The target is the organic solvent tolerance-like N-terminal domain-containing protein from Halobacteriovoraceae.

Target sequence: MKIQLSVLLILTSFLSFAHDEGHGPALKDESMNGGKVAAIISALDVKKGRKAEMLYKGELVHDSRDLSTKVYIYDTNMKAIDLSSFAGEMQAVQIERGKEKTFTLKKDKSGKFYQGARPKNKRVPFNIDIRVLNGDKALFGAFDGLD

Starting minibinder sequence: MEHVEGLELKAEGDKVIKVVVNGREVASFTSSEPFSPELLREIGRLAAYIAREYLSAVKEGRPFPRFKFKLQ

Structure prediction before any mutation:
Amino acid sequence: MKIQLSVLLILTSFLSFAHDEGHGPALKDESMNGGKVAAIISALDVKKGRKAEMLYKGELVHDSRDLSTKVYIYDTNMKAIDLSSFAGEMQAVQIERGKEKTFTLKKDKSGKFYQGARPKNKRVPFNIDIRVLNGDKALFGAFDGLD
Amino acid sequence: MEHVEGLELKAEGDKVIKVVVNGREVASFTSSEPFSPELLREIGRLAAYIAREYLSAVKEGRPFPRFKFKLQ
């Protein structure tokens, strides 16, 4: 039964086009692996935008030729952290002109990053939002303007 | 947004939402304030993700913790 969820999904669709770039604090470019860097915040703070507390920093690296996608998670000083308490799978959503395509990234055997293949995009730029569990925290990052 | 088979969201008043998959509560969200539409949207996305992780754990025979999220 999905009656309550269906109402939520309708409201979500209506509000999606108003979704802005304020998914956490703004960041200067500090790429460690040549990717795009974004703040990682509580998924429950998404509406706070730039005012949300930064819990981590994330970096997304992708290769448009084979669609490989890697996500690294660092502390707020861009230092590597232990991901053993993080869930083995990360949910990713690729967003292209309002269309969402969900895909999964799996924690690498090294435990240092998540990886997987993303959907092919038809245009640039596109966005990828990620969600991952760390203990009792649900985390969110938005990687906007990918090419 | 994909639907996850067996996933139900059960509201208990306007400050508690329970995530139930095939009759088992796998997570709950408790707030000191009534849930806003924006927060409900995010809870829905998280619920789907959590449900997929739970079902994957069941298929592989792995334990799955019960999540209790508390909001301001």

All structures and changes in binding described here are computational predictions, not measurements.

## Trial 1: Arg45Phe

With Arg45Phe, in the binder's helix, the modelled interface improves greatly. The arginine forms a salt bridge with target Glu100 but lies against the like-charged target Arg131. Phenylalanine packs against target Val93 and Arg131, with a backbone hydrogen bond to Gln91, while binder Arg41 takes over the bridge to Glu100. Replacing charge repulsion with aromatic packing probably explains the gain, and this variant becomes the baseline.

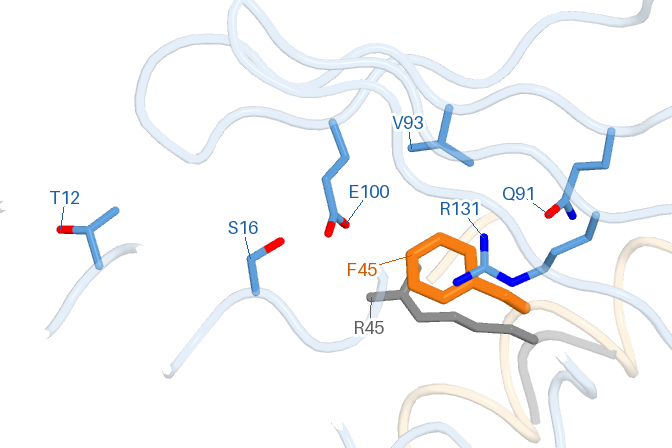
Arg45Phe near target Gln91, Val93, Glu100 and Arg131, with the old side chain gray, the new one orange and target residues blue. These views use one predicted model apiece and draw its polar contacts as dashes; a bond that most other predictions lack is treated as absent in the text.

## Trial 2: Leu46Tyr

Leu46Tyr, at the next helical position, is predicted to be neutral. Leucine rests against target Ala43, Arg131 and Ala138. Tyrosine keeps these partners, reaches Val132 and Leu133, and hydrogen-bonds to the backbone of Val132 and Leu139. Losses elsewhere, including the bond between binder Phe45 and target Gln91, may offset these additions. The baseline keeps leucine.

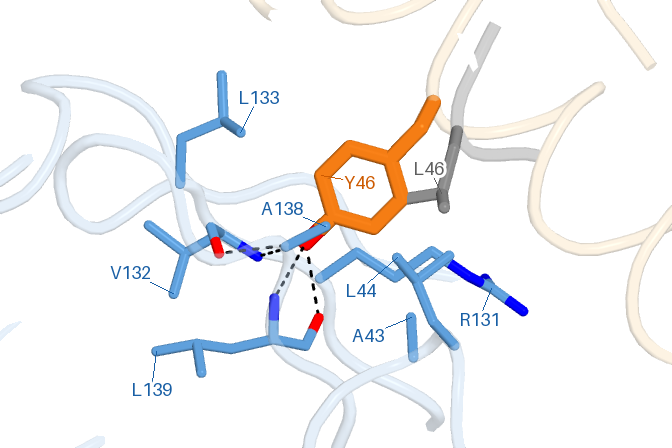
Leu46Tyr among target Ala43, Arg131, Val132, Leu133, Ala138 and Leu139.

## Trial 3: Phe69Ile

In the binder's fourth strand, Phe69Ile is expected to hurt considerably. Phenylalanine contacts target Leu44 and Ala138, whereas the variant cannot be placed reliably on the target. The shorter, branched isoleucine may fail to span this nonpolar patch, and phenylalanine stays.

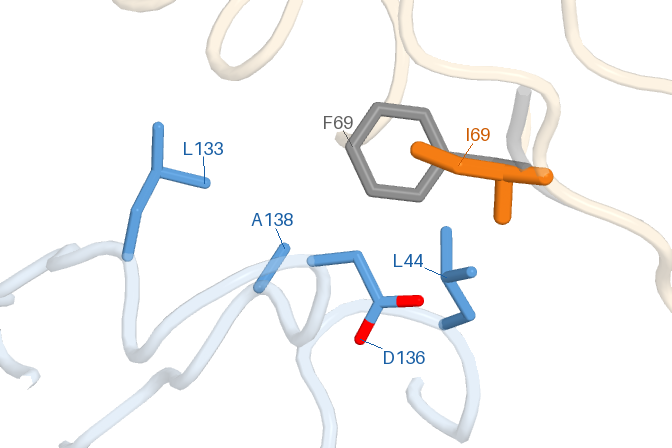
Phe69Ile beside target Leu44 and Ala138.

## Trial 4: Tyr49His

The modelled interface deteriorates sharply with the helix mutation Tyr49His. Tyrosine lies against target Glu89, Gln91, Val132 and Leu133 and hydrogen-bonds to the backbone of Glu89 and Leu133. Histidine yields no dependable arrangement, perhaps because its smaller ring cannot bridge those backbone groups, and is not retained.

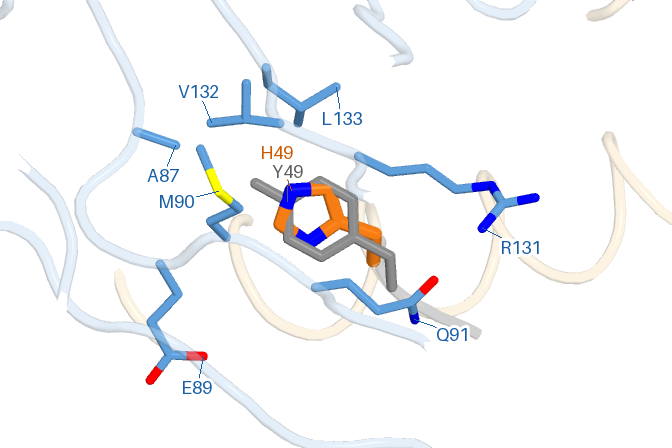
Tyr49His with target Glu89, Gln91, Val132 and Leu133.

## Trial 5: Glu42Arg

Glu42Arg, a charge reversal in the helix, is predicted to be strongly deleterious. Glutamate forms a salt bridge with target Arg131 and also touches Ala43 and Val46. The variant's placement is uncertain, but arginine would plausibly turn that attraction into repulsion. Glutamate remains.

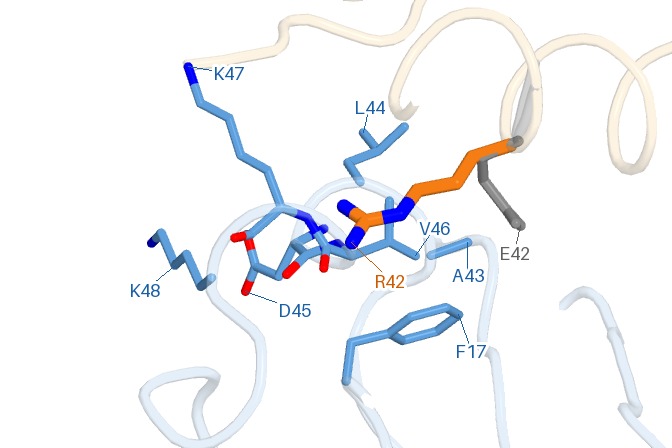
Glu42Arg laid onto the baseline pose, near target Ala43, Val46 and Lys47.

## Trial 6: Phe45Ser

Phe45Ser is expected to hurt badly and is set aside. The baseline's ring covers target Val93 and Arg131, while serine gives no trustworthy model of the complex. A small polar side chain probably cannot replace that packing surface.

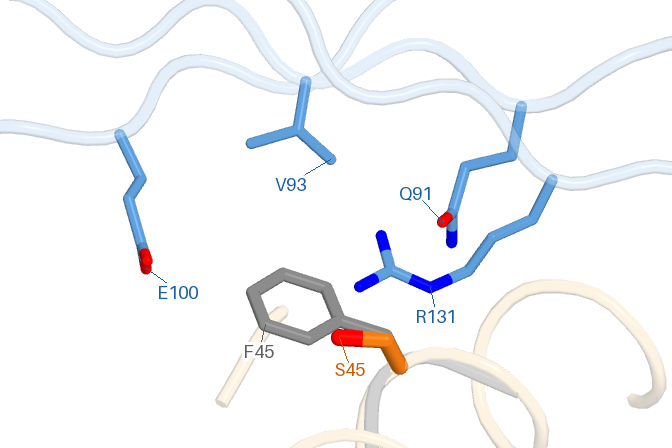
Phe45Ser superimposed on the baseline pose, beside target Val93 and Arg131.

## Trial 7: Phe45Gly

Removing the side chain through Phe45Gly makes the modelled interface deteriorate severely, and the baseline stands. The variant's contacts are unresolved. Glycine could in principle keep the backbone hydrogen bond to target Gln91, but it offers no side chain to Val93 or Arg131 and may also destabilize the binder's helix.

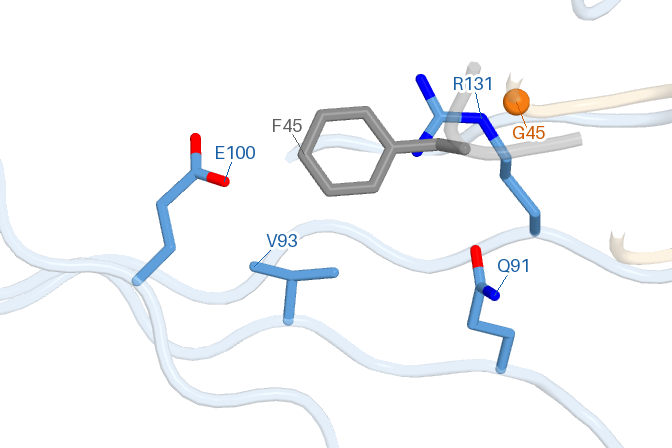
Phe45Gly opposite target Gln91, Val93 and Arg131.

## Trial 8: Tyr49Gln

Tyr49Gln is predicted to be highly deleterious and is discarded. No reliable binding geometry emerges. Although glutamine can form hydrogen bonds, it probably lacks the reach and broad ring that let tyrosine both link the target backbone at Glu89 and Leu133 and cover Gln91 and Val132.

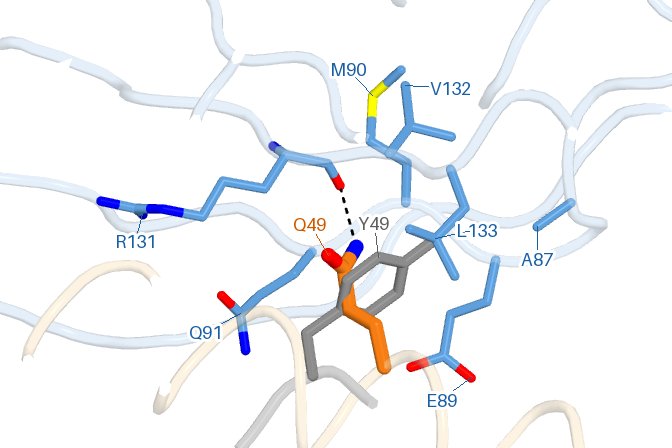
Tyr49Gln near target Glu89, Gln91, Val132 and Leu133.

## Trial 9: Phe45Val

With Phe45Val, the modelled interface deteriorates greatly. Valine still touches target Arg131, but the Val93 packing and the backbone hydrogen bond to Gln91 disappear. Binder Glu42 also loses packing, and new contacts, such as binder Ile50 with target Leu133, do not compensate. Hydrophobicity alone seems insufficient here, and phenylalanine is kept.

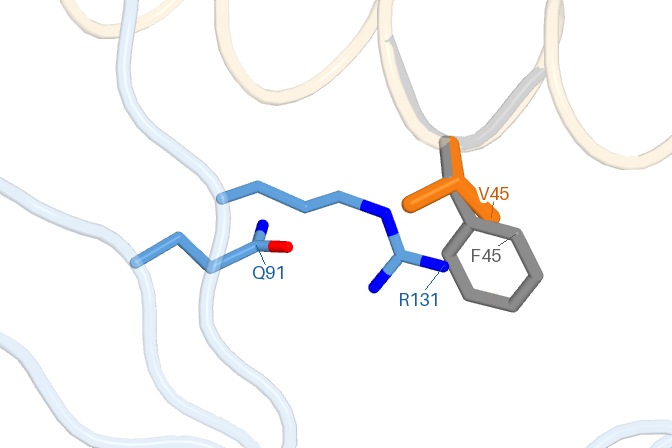
Phe45Val near target Gln91 and Arg131, with the old binder laid onto the new pose.

## Trial 10: Phe45Asp

Phe45Asp is expected to hurt substantially and is not adopted. Aspartate might seem a natural partner for target Arg131, yet the variant finds no well-defined position. Opposite charge apparently cannot substitute for a ring lying across target Val93 and Arg131.

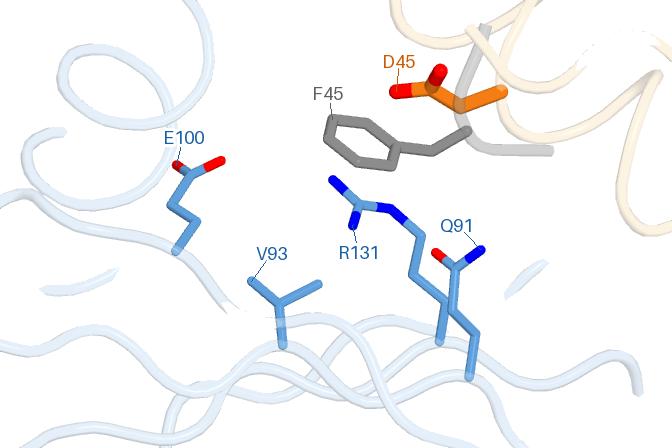
Phe45Asp facing target Val93, Glu100 and Arg131.

## Trial 11: Leu46Glu

Leu46Glu is predicted to be severely deleterious, so leucine stays. The variant's contacts cannot be assigned with confidence. The site beside target Ala43 and Ala138 accepts both leucine and tyrosine, which suggests that it needs nonpolar bulk and that burying a carboxylate is costly even near target Arg131.

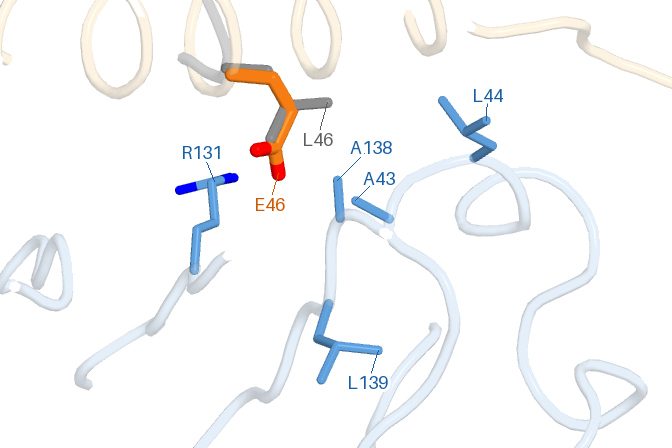
Leu46Glu laid onto the baseline pose, among target Ala43, Arg131 and Ala138.

## Trial 12: Leu39Asp

The modelled interface improves with Leu39Asp, near the start of the helix. Leucine only grazes target Leu44 and Val46, whereas aspartate lies against target Lys47 and forms a salt bridge with it. The binder shifts, parting its Ser36 from target Lys47 and its Glu42 from target Ala43. The new charge pair appears to outweigh these losses, and the mutation joins the baseline.

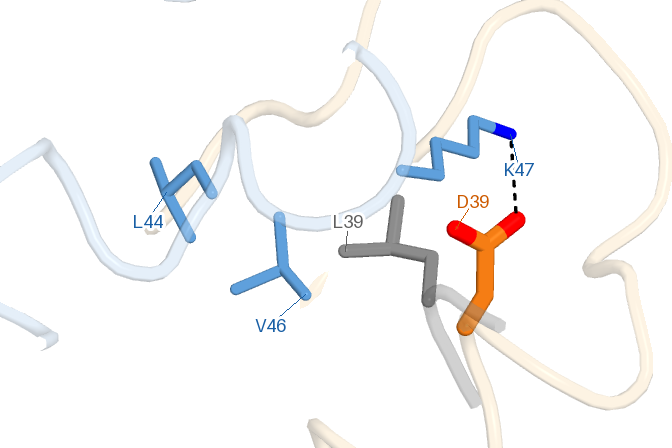
Leu39Asp beside target Leu44, Val46 and Lys47.

## Trial 13: Glu53Leu

Farther along the helix, Glu53Leu is expected to help and is carried forward. Glutamate sits close to the like-charged target Glu89, while leucine packs against target Leu133. Relief of repulsion and added nonpolar contact may both contribute, and this trial does not separate them.

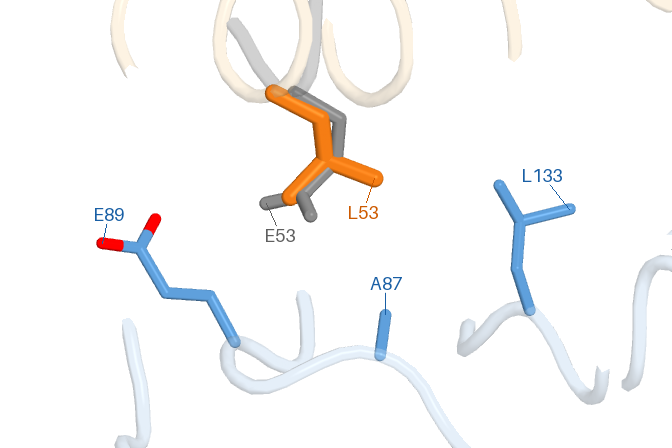
Glu53Leu with target Ala87, Glu89 and Leu133.

## Trial 14: Phe67Ile

Phe67Ile, in the fourth strand, leaves the modelled interface essentially unchanged. Phenylalanine touches target Leu133 and Asp136; isoleucine keeps only Asp136, while binder Leu53 gains contact with target Ala87. The ring seems less important here than at binder position 69, although the baseline retains it.

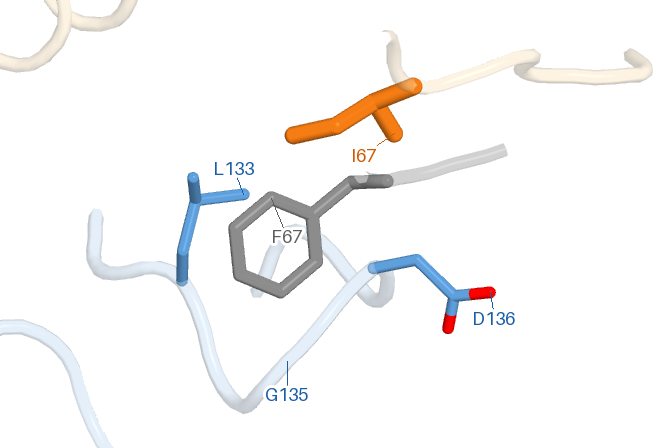
Phe67Ile near target Leu133, Gly135 and Asp136.

## Trial 15: Tyr49Arg

Tyr49Arg is expected to hurt greatly and is dropped. In this baseline, tyrosine packs along target Glu89 to Gln91 and Arg131 to Leu133, keeping its hydrogen bonds to the backbone. Arginine produces no credible docking. It has length, but its flexibility and its positive charge near target Arg131 probably suit the site poorly.

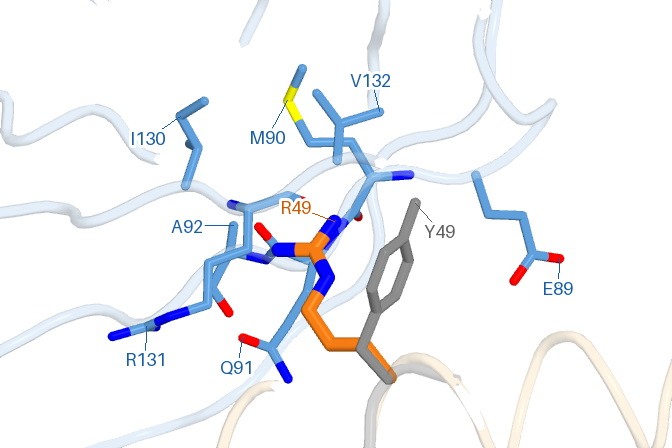
Tyr49Arg overlaid on the baseline pose, near target Glu89, Gln91 and Arg131.

## Trial 16: Phe45Tyr

Adding a hydroxyl through Phe45Tyr is predicted to be neutral. Tyrosine preserves phenylalanine's contacts with target Gln91, Val93 and Arg131 and adds packing and a hydrogen bond with Glu100, while binder Leu53 loses contact with target Leu133. The shared aromatic ring appears to be what matters. Phenylalanine remains in the baseline.

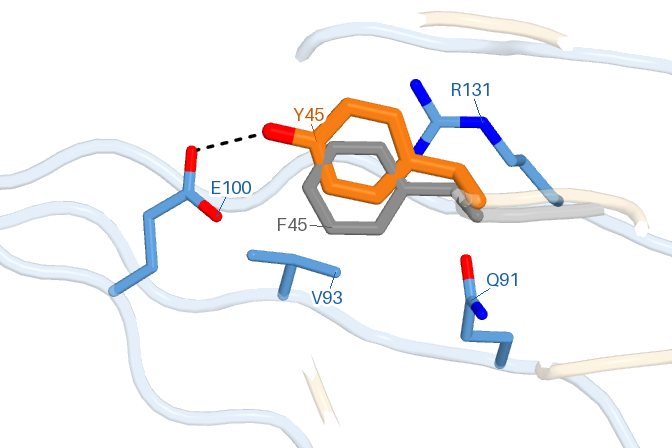
Phe45Tyr among target Gln91, Val93, Glu100 and Arg131.

## Trial 17: Arg41Asn

The modelled interface fares about the same with the helix mutation Arg41Asn, which is not carried forward. Arginine's salt bridge to target Glu100 gives way to asparagine packing against target Thr12. Either the bridge contributes little or the new contact compensates; the contacts do not settle which.

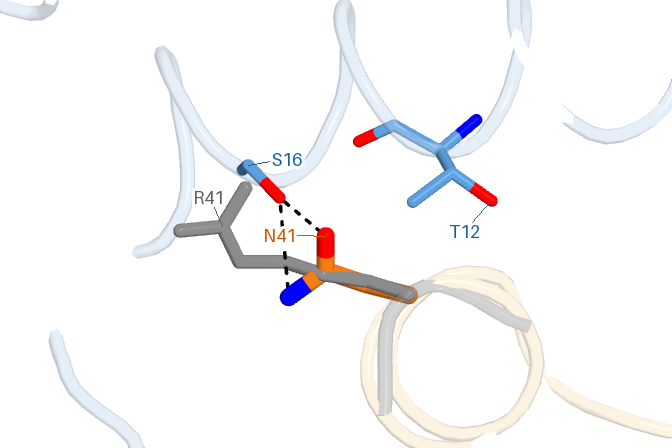
Arg41Asn near target Thr12 and Ser16, with the old binder laid onto the new pose.

## Trial 18: Lys70Arg

Lys70Arg, in the fourth strand, is predicted to be neutral, and the baseline is unchanged. Both side chains are positive and merely brush target Leu44, so the exchange probably alters little that the target encounters.

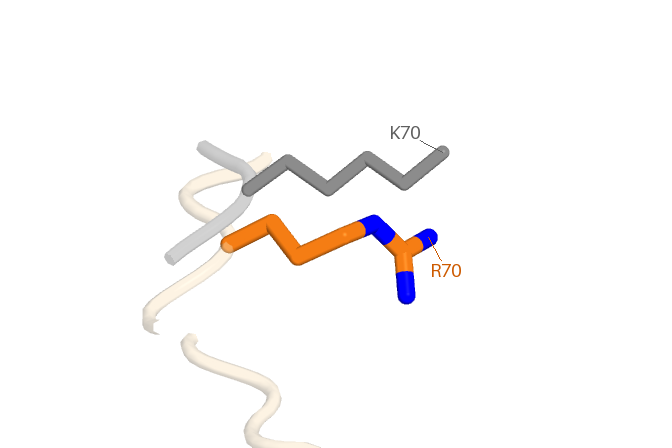
Lys70Arg, with no target residue close enough to be drawn.

## The final design and the target's preferences

The best design in the series combines Arg45Phe, Leu39Asp and Glu53Leu. Its interface is modelled with confidence and is predicted to be far better than that of the starting design.

Final sequence: MEHVEGLELKAEGDKVIKVVVNGREVASFTSSEPFSPEDLREIGFLAAYIARLYLSAVKEGRPFPRFKFKLQ

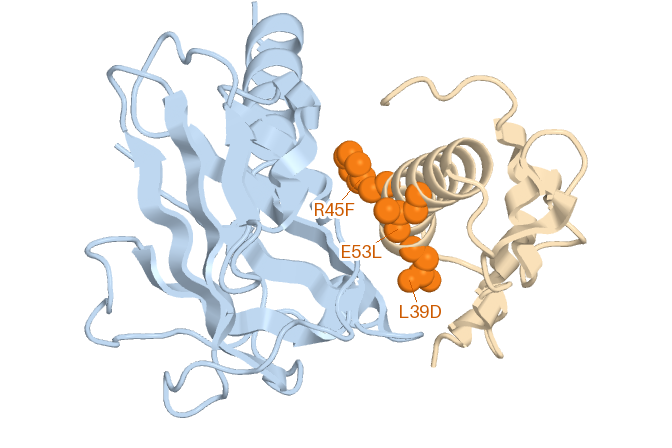
The final complex, with the target pale blue, the binder pale orange and the side chains that differ from the start as orange spheres.

The predictions favor a binder helix that lays aromatic and nonpolar side chains across the target's strands. Binder position 45 needs phenylalanine or tyrosine over target Val93 and Arg131; arginine, serine, glycine, valine and aspartate all fare far worse. Binder position 49 favors tyrosine, which combines packing with hydrogen bonds to the target backbone, over histidine, glutamine or arginine. Position 46 accepts leucine or tyrosine but not glutamate. In the binder's fourth strand, Phe69 is best kept against target Leu44 and Ala138.

Around this core, the predictions favor matched charges: binder Glu42 opposite target Arg131, binder Asp39 opposite target Lys47, and an uncharged leucine at binder position 53, where glutamate would lie near target Glu89. Binder positions 41, 67 and 70 tolerate the mutations tried, and extra hydrogen bonds from tyrosine at 45 or 46 bring no clear predicted gain. The changes to avoid are those that shrink the core aromatic side chains, put a charge into a nonpolar contact, or place a like charge beside target Arg131 or Glu89.